# A nanobody against Faecalibacterium alanine racemase

The target was alanine racemase from Faecalibacterium, possibly just one domain of it: MGSVLQVIGIMPLKKNVPHPRTADWKLKTCPECGRECWYQTNNAKLVLRVNPDMKFVCSECALKAGRN

The starting binder was a nanobody of 125 residues: QVQLVESGGGSVQAGGSLRLSCVASGDTSSIIIVGWFRQAPGKEREGVAALNRRRGRIYYADSVKGRFTVSLDNAKNTVYLQMNSLKPEDTALYYCAAFTTFTANKRSALNNQYWGQGTQVTVSA

Folding the sequences together gives this model.
Amino acid sequence: MGSVLQVIGIMPLKKNVPHPRTADWKLKTCPECGRECWYQTNNAKLVLRVNPDMKFVCSECALKAGRN
Amino acid sequence: QVQLVESGGGSVQAGGSLRLSCVASGDTSSIIIVGWFRQAPGKEREGVAALNRRRGRIYYADSVKGRFTVSLDNAKNTVYLQMNSLKPEDTALYYCAAFTTFTANKRSALNNQYWGQGTQVTVSA
């Protein structure tokens, strides 16, 4: 059985990007750490149609997952 | 890092056709999902079409189904959007976007989505 690769979406943290760049950025909490981050709703809608298992985490959680 | 460059935009009368290209360079093997988005003045950016390179899954927005076709040339690292039966409401700045895997290091974990600068499509009545 071959492995299934997860594509992870990275959400900018609100504390690093205080204002949304476009109107479709909505506040969400990171499912891993609970911090406020920006969910890019129009991008995510399209991407989830072609990759419904995609998970979104904040940049710090993505970085921690890559350590070691 | 991935760079994307769109081309093929222009002006056309309603009913006409245009083919947009998006050439990817850099770490292109990391690209899993490519998509086309558009933004008309005063409107939010909307997704038009997307393709998952690993699974071959394709999506079109309802407003473009049957008129637009997304395709990929892996040898050229190029994504195409064939736009047929164009309407004035298709007028917008069209962007190519790529979504990548990320790898365990400081720089690659900071960003896994990349955008081109956009190419203008104008459809006159």

Residues are numbered sequentially along each chain, not by an antibody scheme. Every structure and outcome here came from computation, and none from experiment.

Let us begin with the site. A target helix carrying Asn42, Asn43, Leu46, Val47, Arg49 and Val50 lay against the nanobody's framework and its binding loops, the CDRs. Nearby, the target's N-terminal stretch presented Val7, Ile8 and Ile10, and another helix presented Ala62 and Leu63. Each candidate was built on the best design so far, the incumbent, and compared with it.

## The edges of CDR3 and CDR2

The first candidate changed threonine 103 to proline in CDR3, and predicted binding was unchanged. Neither side chain kept a steady contact with the target. The neighbouring binder residue, Phe102, picked up packing against target Leu63 and Gly66, but to no net benefit, and the starting design remained the incumbent.

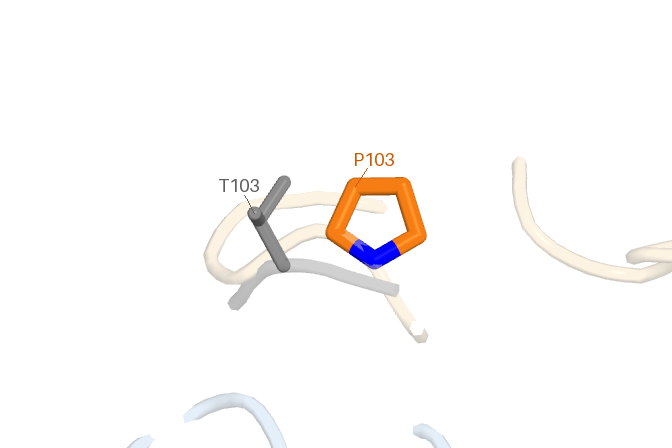
Threonine 103 to proline, with no target residue near enough to draw; close-ups show the old side chain in gray, the new in orange and target residues in blue. Throughout, dashed lines are the polar contacts of just the one model drawn; a bond that most other predictions lack is treated as absent in the text.

In CDR2, changing isoleucine 58 to threonine also left predicted affinity about where it was. Both residues only grazed target Val50, so there was probably little hydrophobic contact to lose. Binder Phe102 added contacts, this time with target Ala65 and Gly66, but the substitution was not kept.

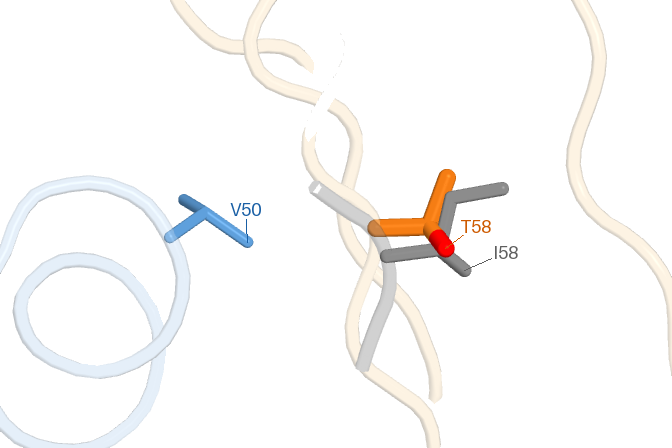
Isoleucine 58 to threonine, beside target Val50.

## Around the target's Leu46, Val47 and Val50

Three substitutions came together next: isoleucine 33 to threonine in CDR1, tyrosine 59 to aspartate in CDR2, and lysine 106 to arginine in CDR3. By the model, this candidate was less likely to bind, and it had no reliable docked arrangement. Binder Ile33 had packed against target Val50 and Asn51, and Tyr59 against target Leu46 and Arg49, while Lys106 had merely brushed target Leu63. Making two packing residues smaller and more polar plausibly did the harm, though the effects could not be separated.

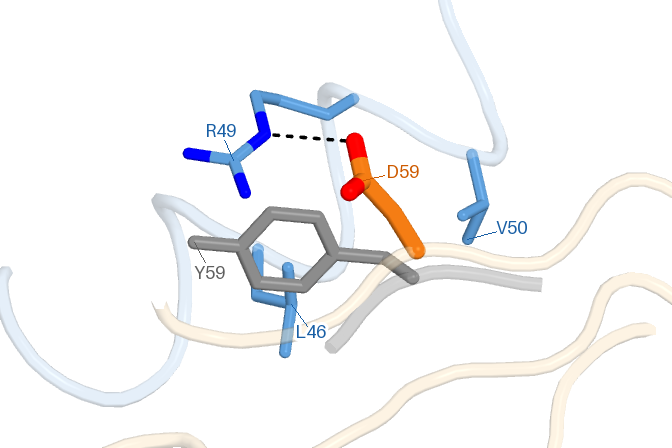
Tyrosine 59 to aspartate, with target Leu46, Arg49 and Val50.

Changing phenylalanine 99 to threonine, in CDR3, reduced predicted binding. The aromatic ring had rested on target Val47, and without it the model could not place the nanobody with confidence. A short, polar side chain presumably could not cover that hydrophobic surface.

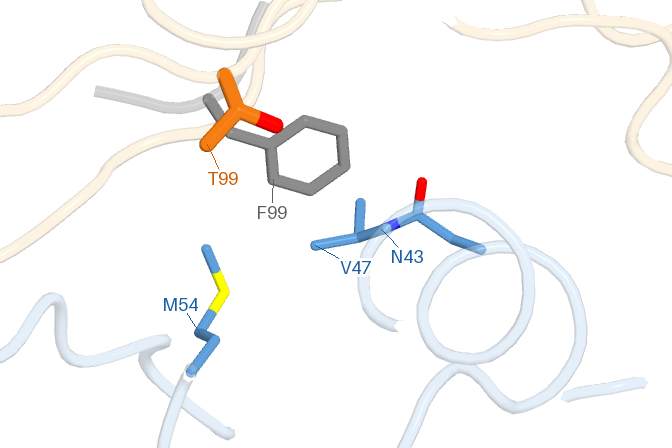
Phenylalanine 99 to threonine, with target Asn43, Val47 and Met54.

One position along, threonine 100 to serine made no real difference to the modelled interaction. Either residue made only glancing contact with target Val7, which suggested that threonine's extra methyl group was doing little. The incumbent stayed.

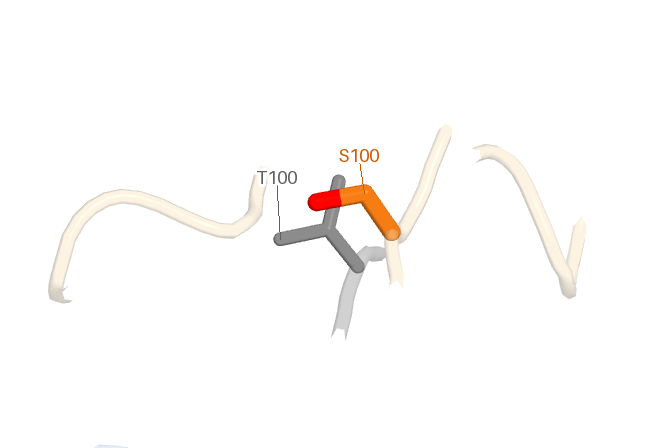
Threonine 100 to serine, with no target residue within drawing range.

The next candidate combined leucine 51 to valine, asparagine 52 to serine and arginine 57 to valine, all in CDR2. Predicted affinity decreased, and no trustworthy complex emerged. Binder Asn52 had packed on target Val50 and hydrogen-bonded to its backbone. Binder Arg57 had bonded to the backbone of target Arg49 and lain against Val50 and Pro52, whereas Leu51 had hardly touched the target. Losing those backbone bonds may have mattered, but no single substitution could be blamed.

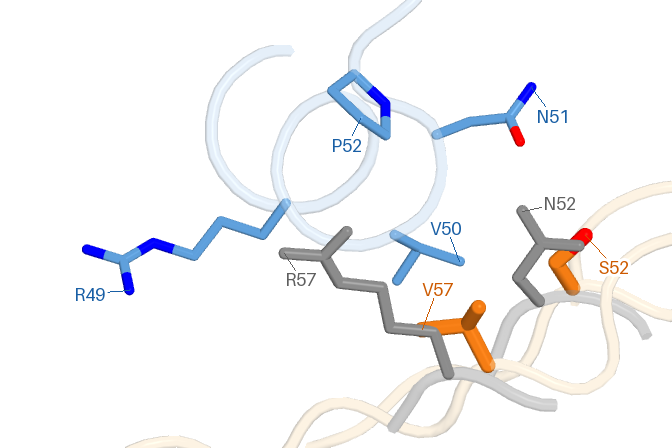
Arginine 57 to valine and asparagine 52 to serine, with target Arg49, Val50, Asn51 and Pro52.

## CDR1 and the target's Val7

With isoleucine 32 to valine, in CDR1, the modelled interaction got stronger. Valine packed against target Val7 just as isoleucine had, and elsewhere binder Arg54 lost its packing on target Leu5. Those contacts did not explain the gain; perhaps the slightly smaller branched side chain simply fitted better. This candidate became the incumbent.

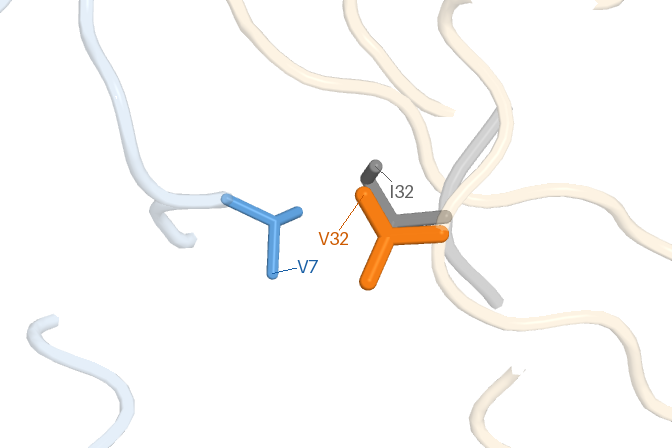
Isoleucine 32 to valine, next to target Val7.

At the same position, valine 32 to glycine sharply reduced predicted binding. The packing on target Val7 disappeared, as did a hydrogen bond from binder Asn112 to the backbone of target Ile8. A potentially repulsive pairing of binder Arg107 with target Arg67 also went, evidently without compensating. The position seemed to need a compact hydrophobic side chain, and glycine may also have loosened the loop. Val32 stayed.

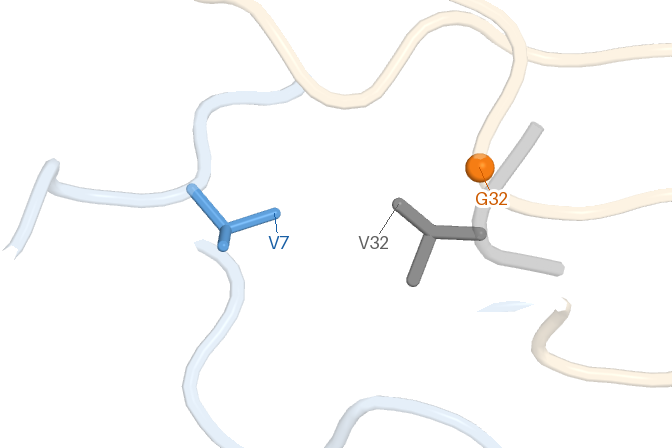
Valine 32 to glycine, next to target Val7.

## CDR2 beside the target's Arg49

Arginine 57 to isoleucine, in CDR2, increased predicted affinity. The arginine's hydrogen bond to the backbone of target Arg49 was lost, while isoleucine kept the packing against target Val50. A branched hydrocarbon may have suited that valine better than a long, flexible, charged chain, and it removed a positive charge from the neighbourhood of the target's arginine. That hydrogen bond, then, was dispensable. The incumbent now carried Val32 and Ile57.

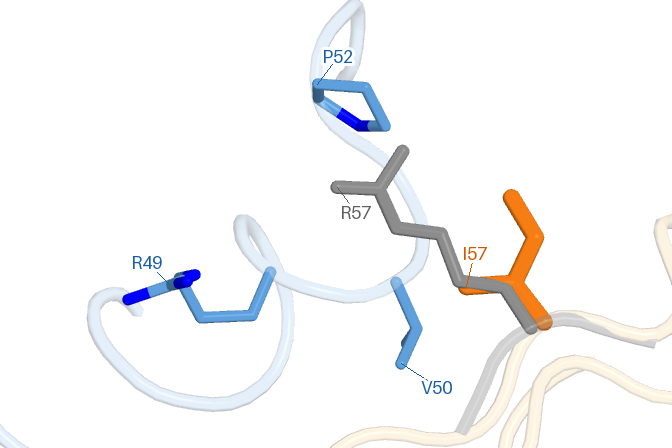
Arginine 57 to isoleucine, with target Arg49, Val50 and Pro52.

## Along CDR3

Predicted binding held level when the next candidate changed lysine 106 to serine. The lysine had only skimmed target Leu63, and serine made no lasting contact, as one might expect at the rim of an interface. The substitution was not adopted here.

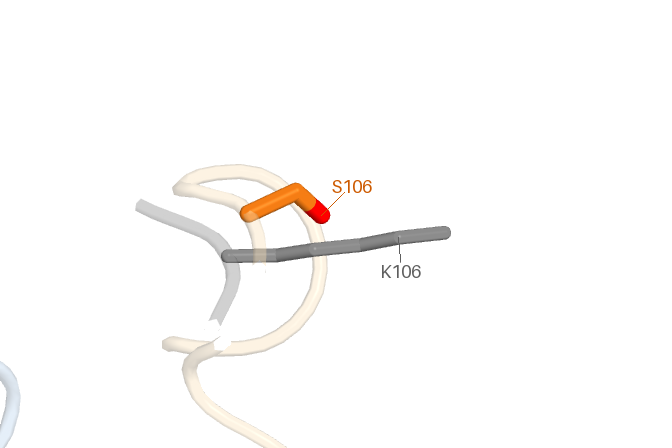
Lysine 106 to serine, with no target residue close enough to appear.

Changing glutamine 113 to asparagine weakened the modelled interaction. Glutamine had hydrogen-bonded to target Asn43, whereas asparagine found no steady partner. It offered the same amide on a chain one carbon shorter, so reach was the likely problem. New packing between binder Phe102 and target Leu63 did not make up the difference.

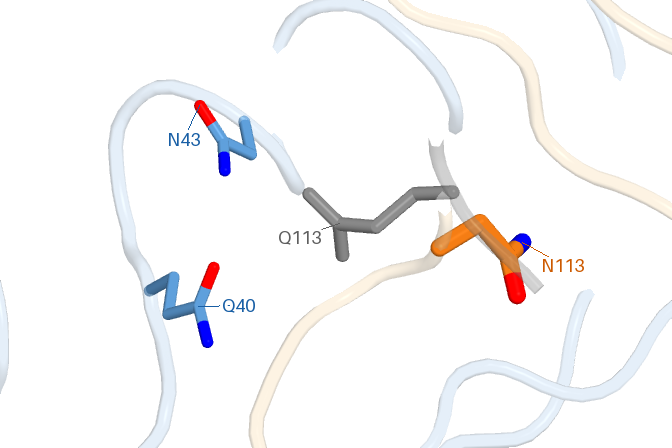
Glutamine 113 to asparagine, with target Gln40 and Asn43.

Phenylalanine 99 to serine gave a candidate that was much less likely to bind, by the model. Where the ring had packed against target Val47, serine scarcely reached it. Together with the threonine result, this suggested that the position needed hydrophobic bulk.

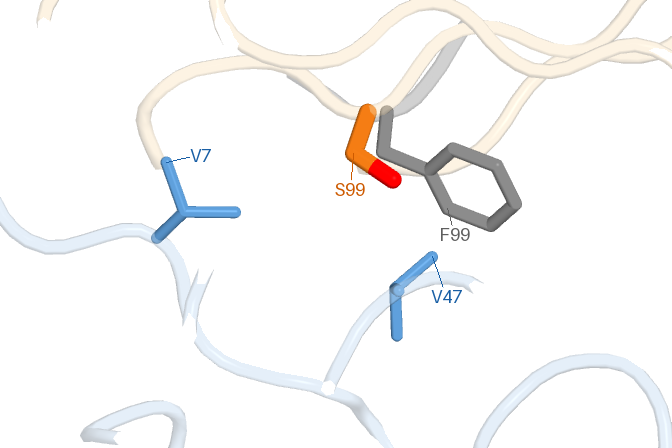
Phenylalanine 99 to serine, with target Val7 and Val47.

## The helix face at the target's Leu46 and Arg49

Back in CDR2, tyrosine 59 to threonine brought a large fall in predicted affinity. Yet threonine still packed on target Leu46 and Arg49, and added Val50. Elsewhere, binder Glu44 gained contact with target Ala23, while binder Phe102 lost target Ile10. The contacts alone did not account for so large a drop. Possibly a small side chain could touch the same residues without covering them as tyrosine's flat ring did.

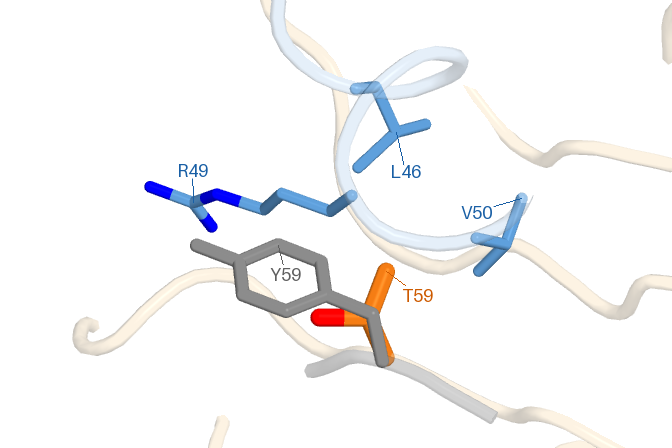
Tyrosine 59 to threonine, with target Leu46, Arg49 and Val50.

Another candidate joined arginine 55 to lysine and tyrosine 59 to tryptophan, both in CDR2, with glutamine 113 to glutamate in CDR3. Predicted binding was reduced. Binder Arg55 had formed a salt bridge with target Asp53, and lysine instead hydrogen-bonded to target Asn51. Tryptophan retained the packing on target Leu46 and Arg49, and glutamate retained the bond to target Asn43, but binder Glu44 lost its bond to target Asn42. The missing polar links were plausible causes, although no substitution was isolated.

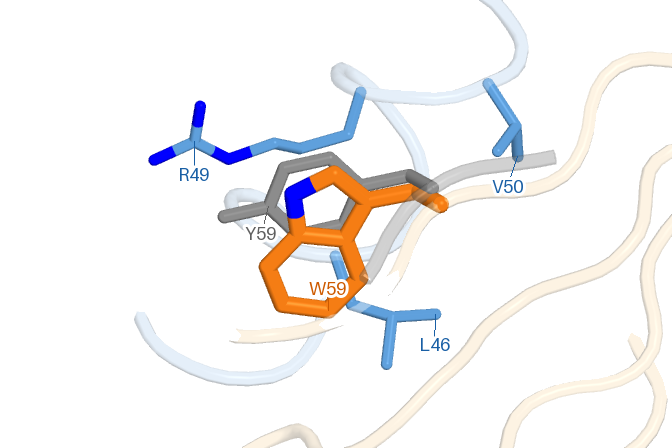
Tyrosine 59 to tryptophan, with target Leu46, Arg49 and Val50.

## Between the target's helix and N-terminal stretch

The modelled interaction became far weaker with isoleucine 33 to phenylalanine, in CDR1. In the incumbent, isoleucine nestled against target Val47, Val50 and Asn51; with phenylalanine, no dependable binding arrangement was found. The ring was probably too large or the wrong shape for that space, so being hydrophobic was not enough.

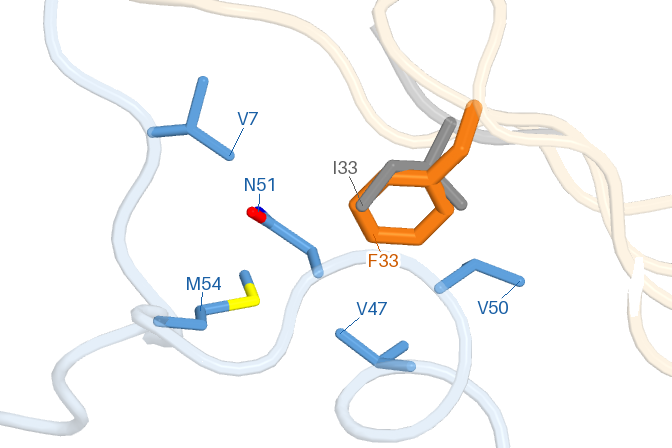
Isoleucine 33 to phenylalanine, with target Val7, Val47, Val50, Asn51 and Met54.

Threonine 101 to leucine, in CDR3, lowered predicted affinity steeply. Threonine had lightly touched target Val4, Leu5, Gln6 and Val7, while leucine grazed only Val7. Binder Arg54 also lost a hydrogen bond to the backbone of target Leu5. The bulkier side chain may have displaced this stretch of the target, so light contact did not mean freedom to substitute.

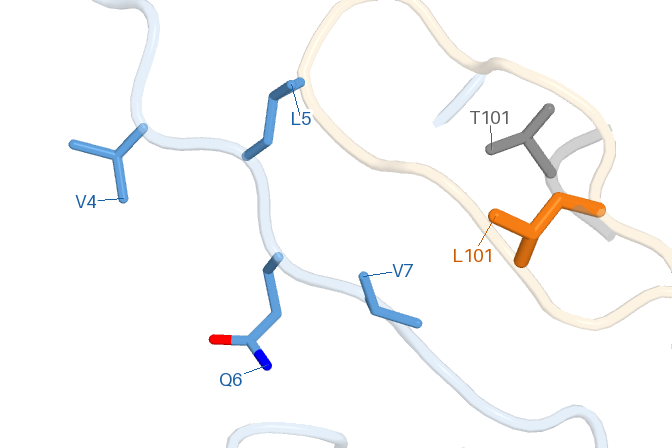
Threonine 101 to leucine, with target Val4, Leu5, Gln6 and Val7.

## Across the target's Asn43 to Val50 helix

Changing tyrosine 59 to arginine, in CDR2, greatly reduced predicted binding. Arginine packed on target Arg49 and Val50 but gave up Leu46, and it put a positive charge close to that of Arg49. Although binder Tyr60 gained a backbone hydrogen bond to target Arg49, binder Phe37 lost target Leu46, and binder Gln113 lost its bond to target Asn43. Repulsion probably added to the cost of removing the ring.

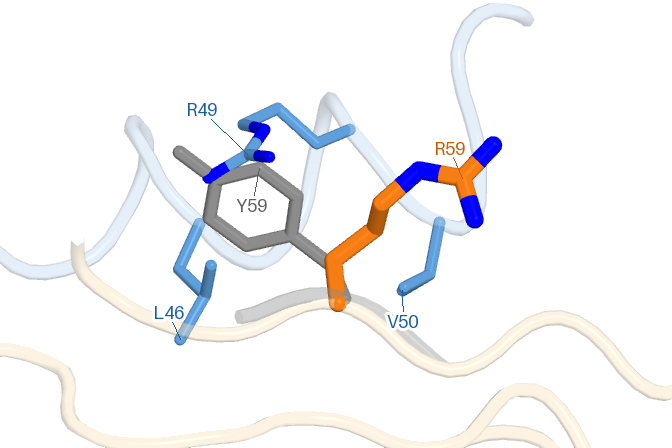
Tyrosine 59 to arginine, with target Leu46, Arg49 and Val50.

In CDR3, phenylalanine 99 to tryptophan was combined with threonine 103 to proline and lysine 106 to serine. Predicted affinity increased. Phenylalanine had packed on target Val47, and the larger indole ring extended that packing to target Asn43 and Met54. Pro103 and Ser106 made no steady target contact. Binder Arg54 lost its bond to the backbone of target Leu5, and binder Ala104 lost its packing on target Gly66. Because the proline and serine had each been neutral alone, tryptophan was the likeliest source of the gain, though it was never tested by itself. All three substitutions were kept.

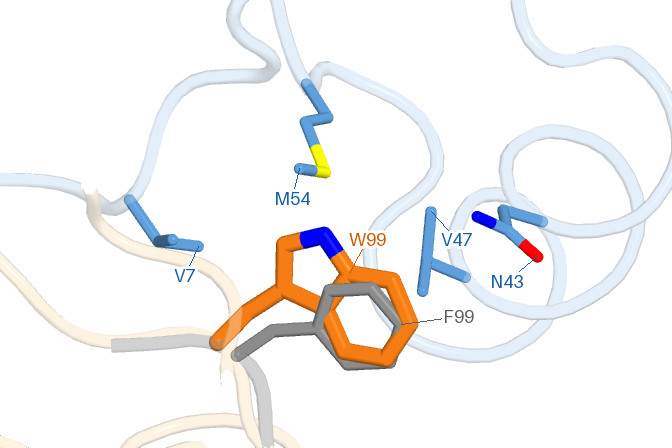
Phenylalanine 99 to tryptophan, with target Val7, Asn43, Val47 and Met54.

## The whole interface

That candidate was the best overall, carrying Val32, Ile57, Trp99, Pro103 and Ser106. Its predicted binding was far better than that of the starting design, and its interface was modelled with confidence.

Its sequence was: QVQLVESGGGSVQAGGSLRLSCVASGDTSSIVIVGWFRQAPGKEREGVAALNRRRGIIYYADSVKGRFTVSLDNAKNTVYLQMNSLKPEDTALYYCAAWTTFPANSRSALNNQYWGQGTQVTVSA

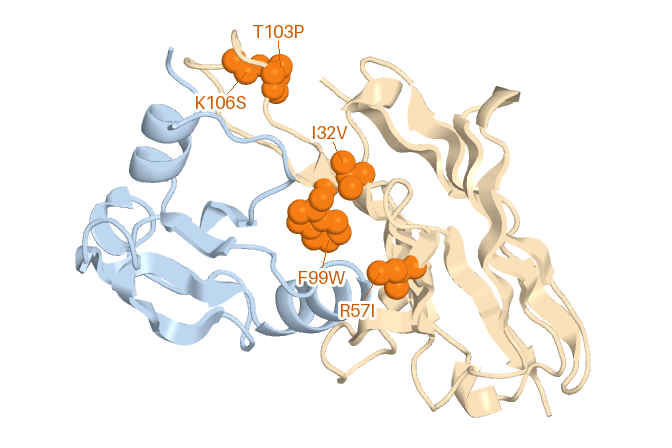
The final complex, with the target in pale blue, the binder in pale orange and side chains that differ from the start as orange spheres.

So what did this target want from a binder? The predictions favored closely fitted hydrophobic cover over the target's Leu46, Val47, Val50 and Val7. On the binder, that meant a large aromatic residue at 99, with tryptophan in the best design, and tyrosine at 59 across the target's Leu46 and Arg49. It also meant branched aliphatic residues: valine at 32, and isoleucine at 33 and 57.

Around that core, the predictions favored glutamine at 113, long enough to reach the target's Asn43, and threonine at 101. The best design also retained binder Asn52 bonded to the backbone of target Val50, and binder Arg55 paired with target Asp53, though neither was tested alone. Binder positions 58, 100, 103 and 106 tolerated the single substitutions tried.

The choices to avoid, by the model, were small polar residues at 59 or 99, glycine at 32, extra bulk at 33 or 101, a shorter amide at 113, and a positive charge at 59 facing the target's Arg49.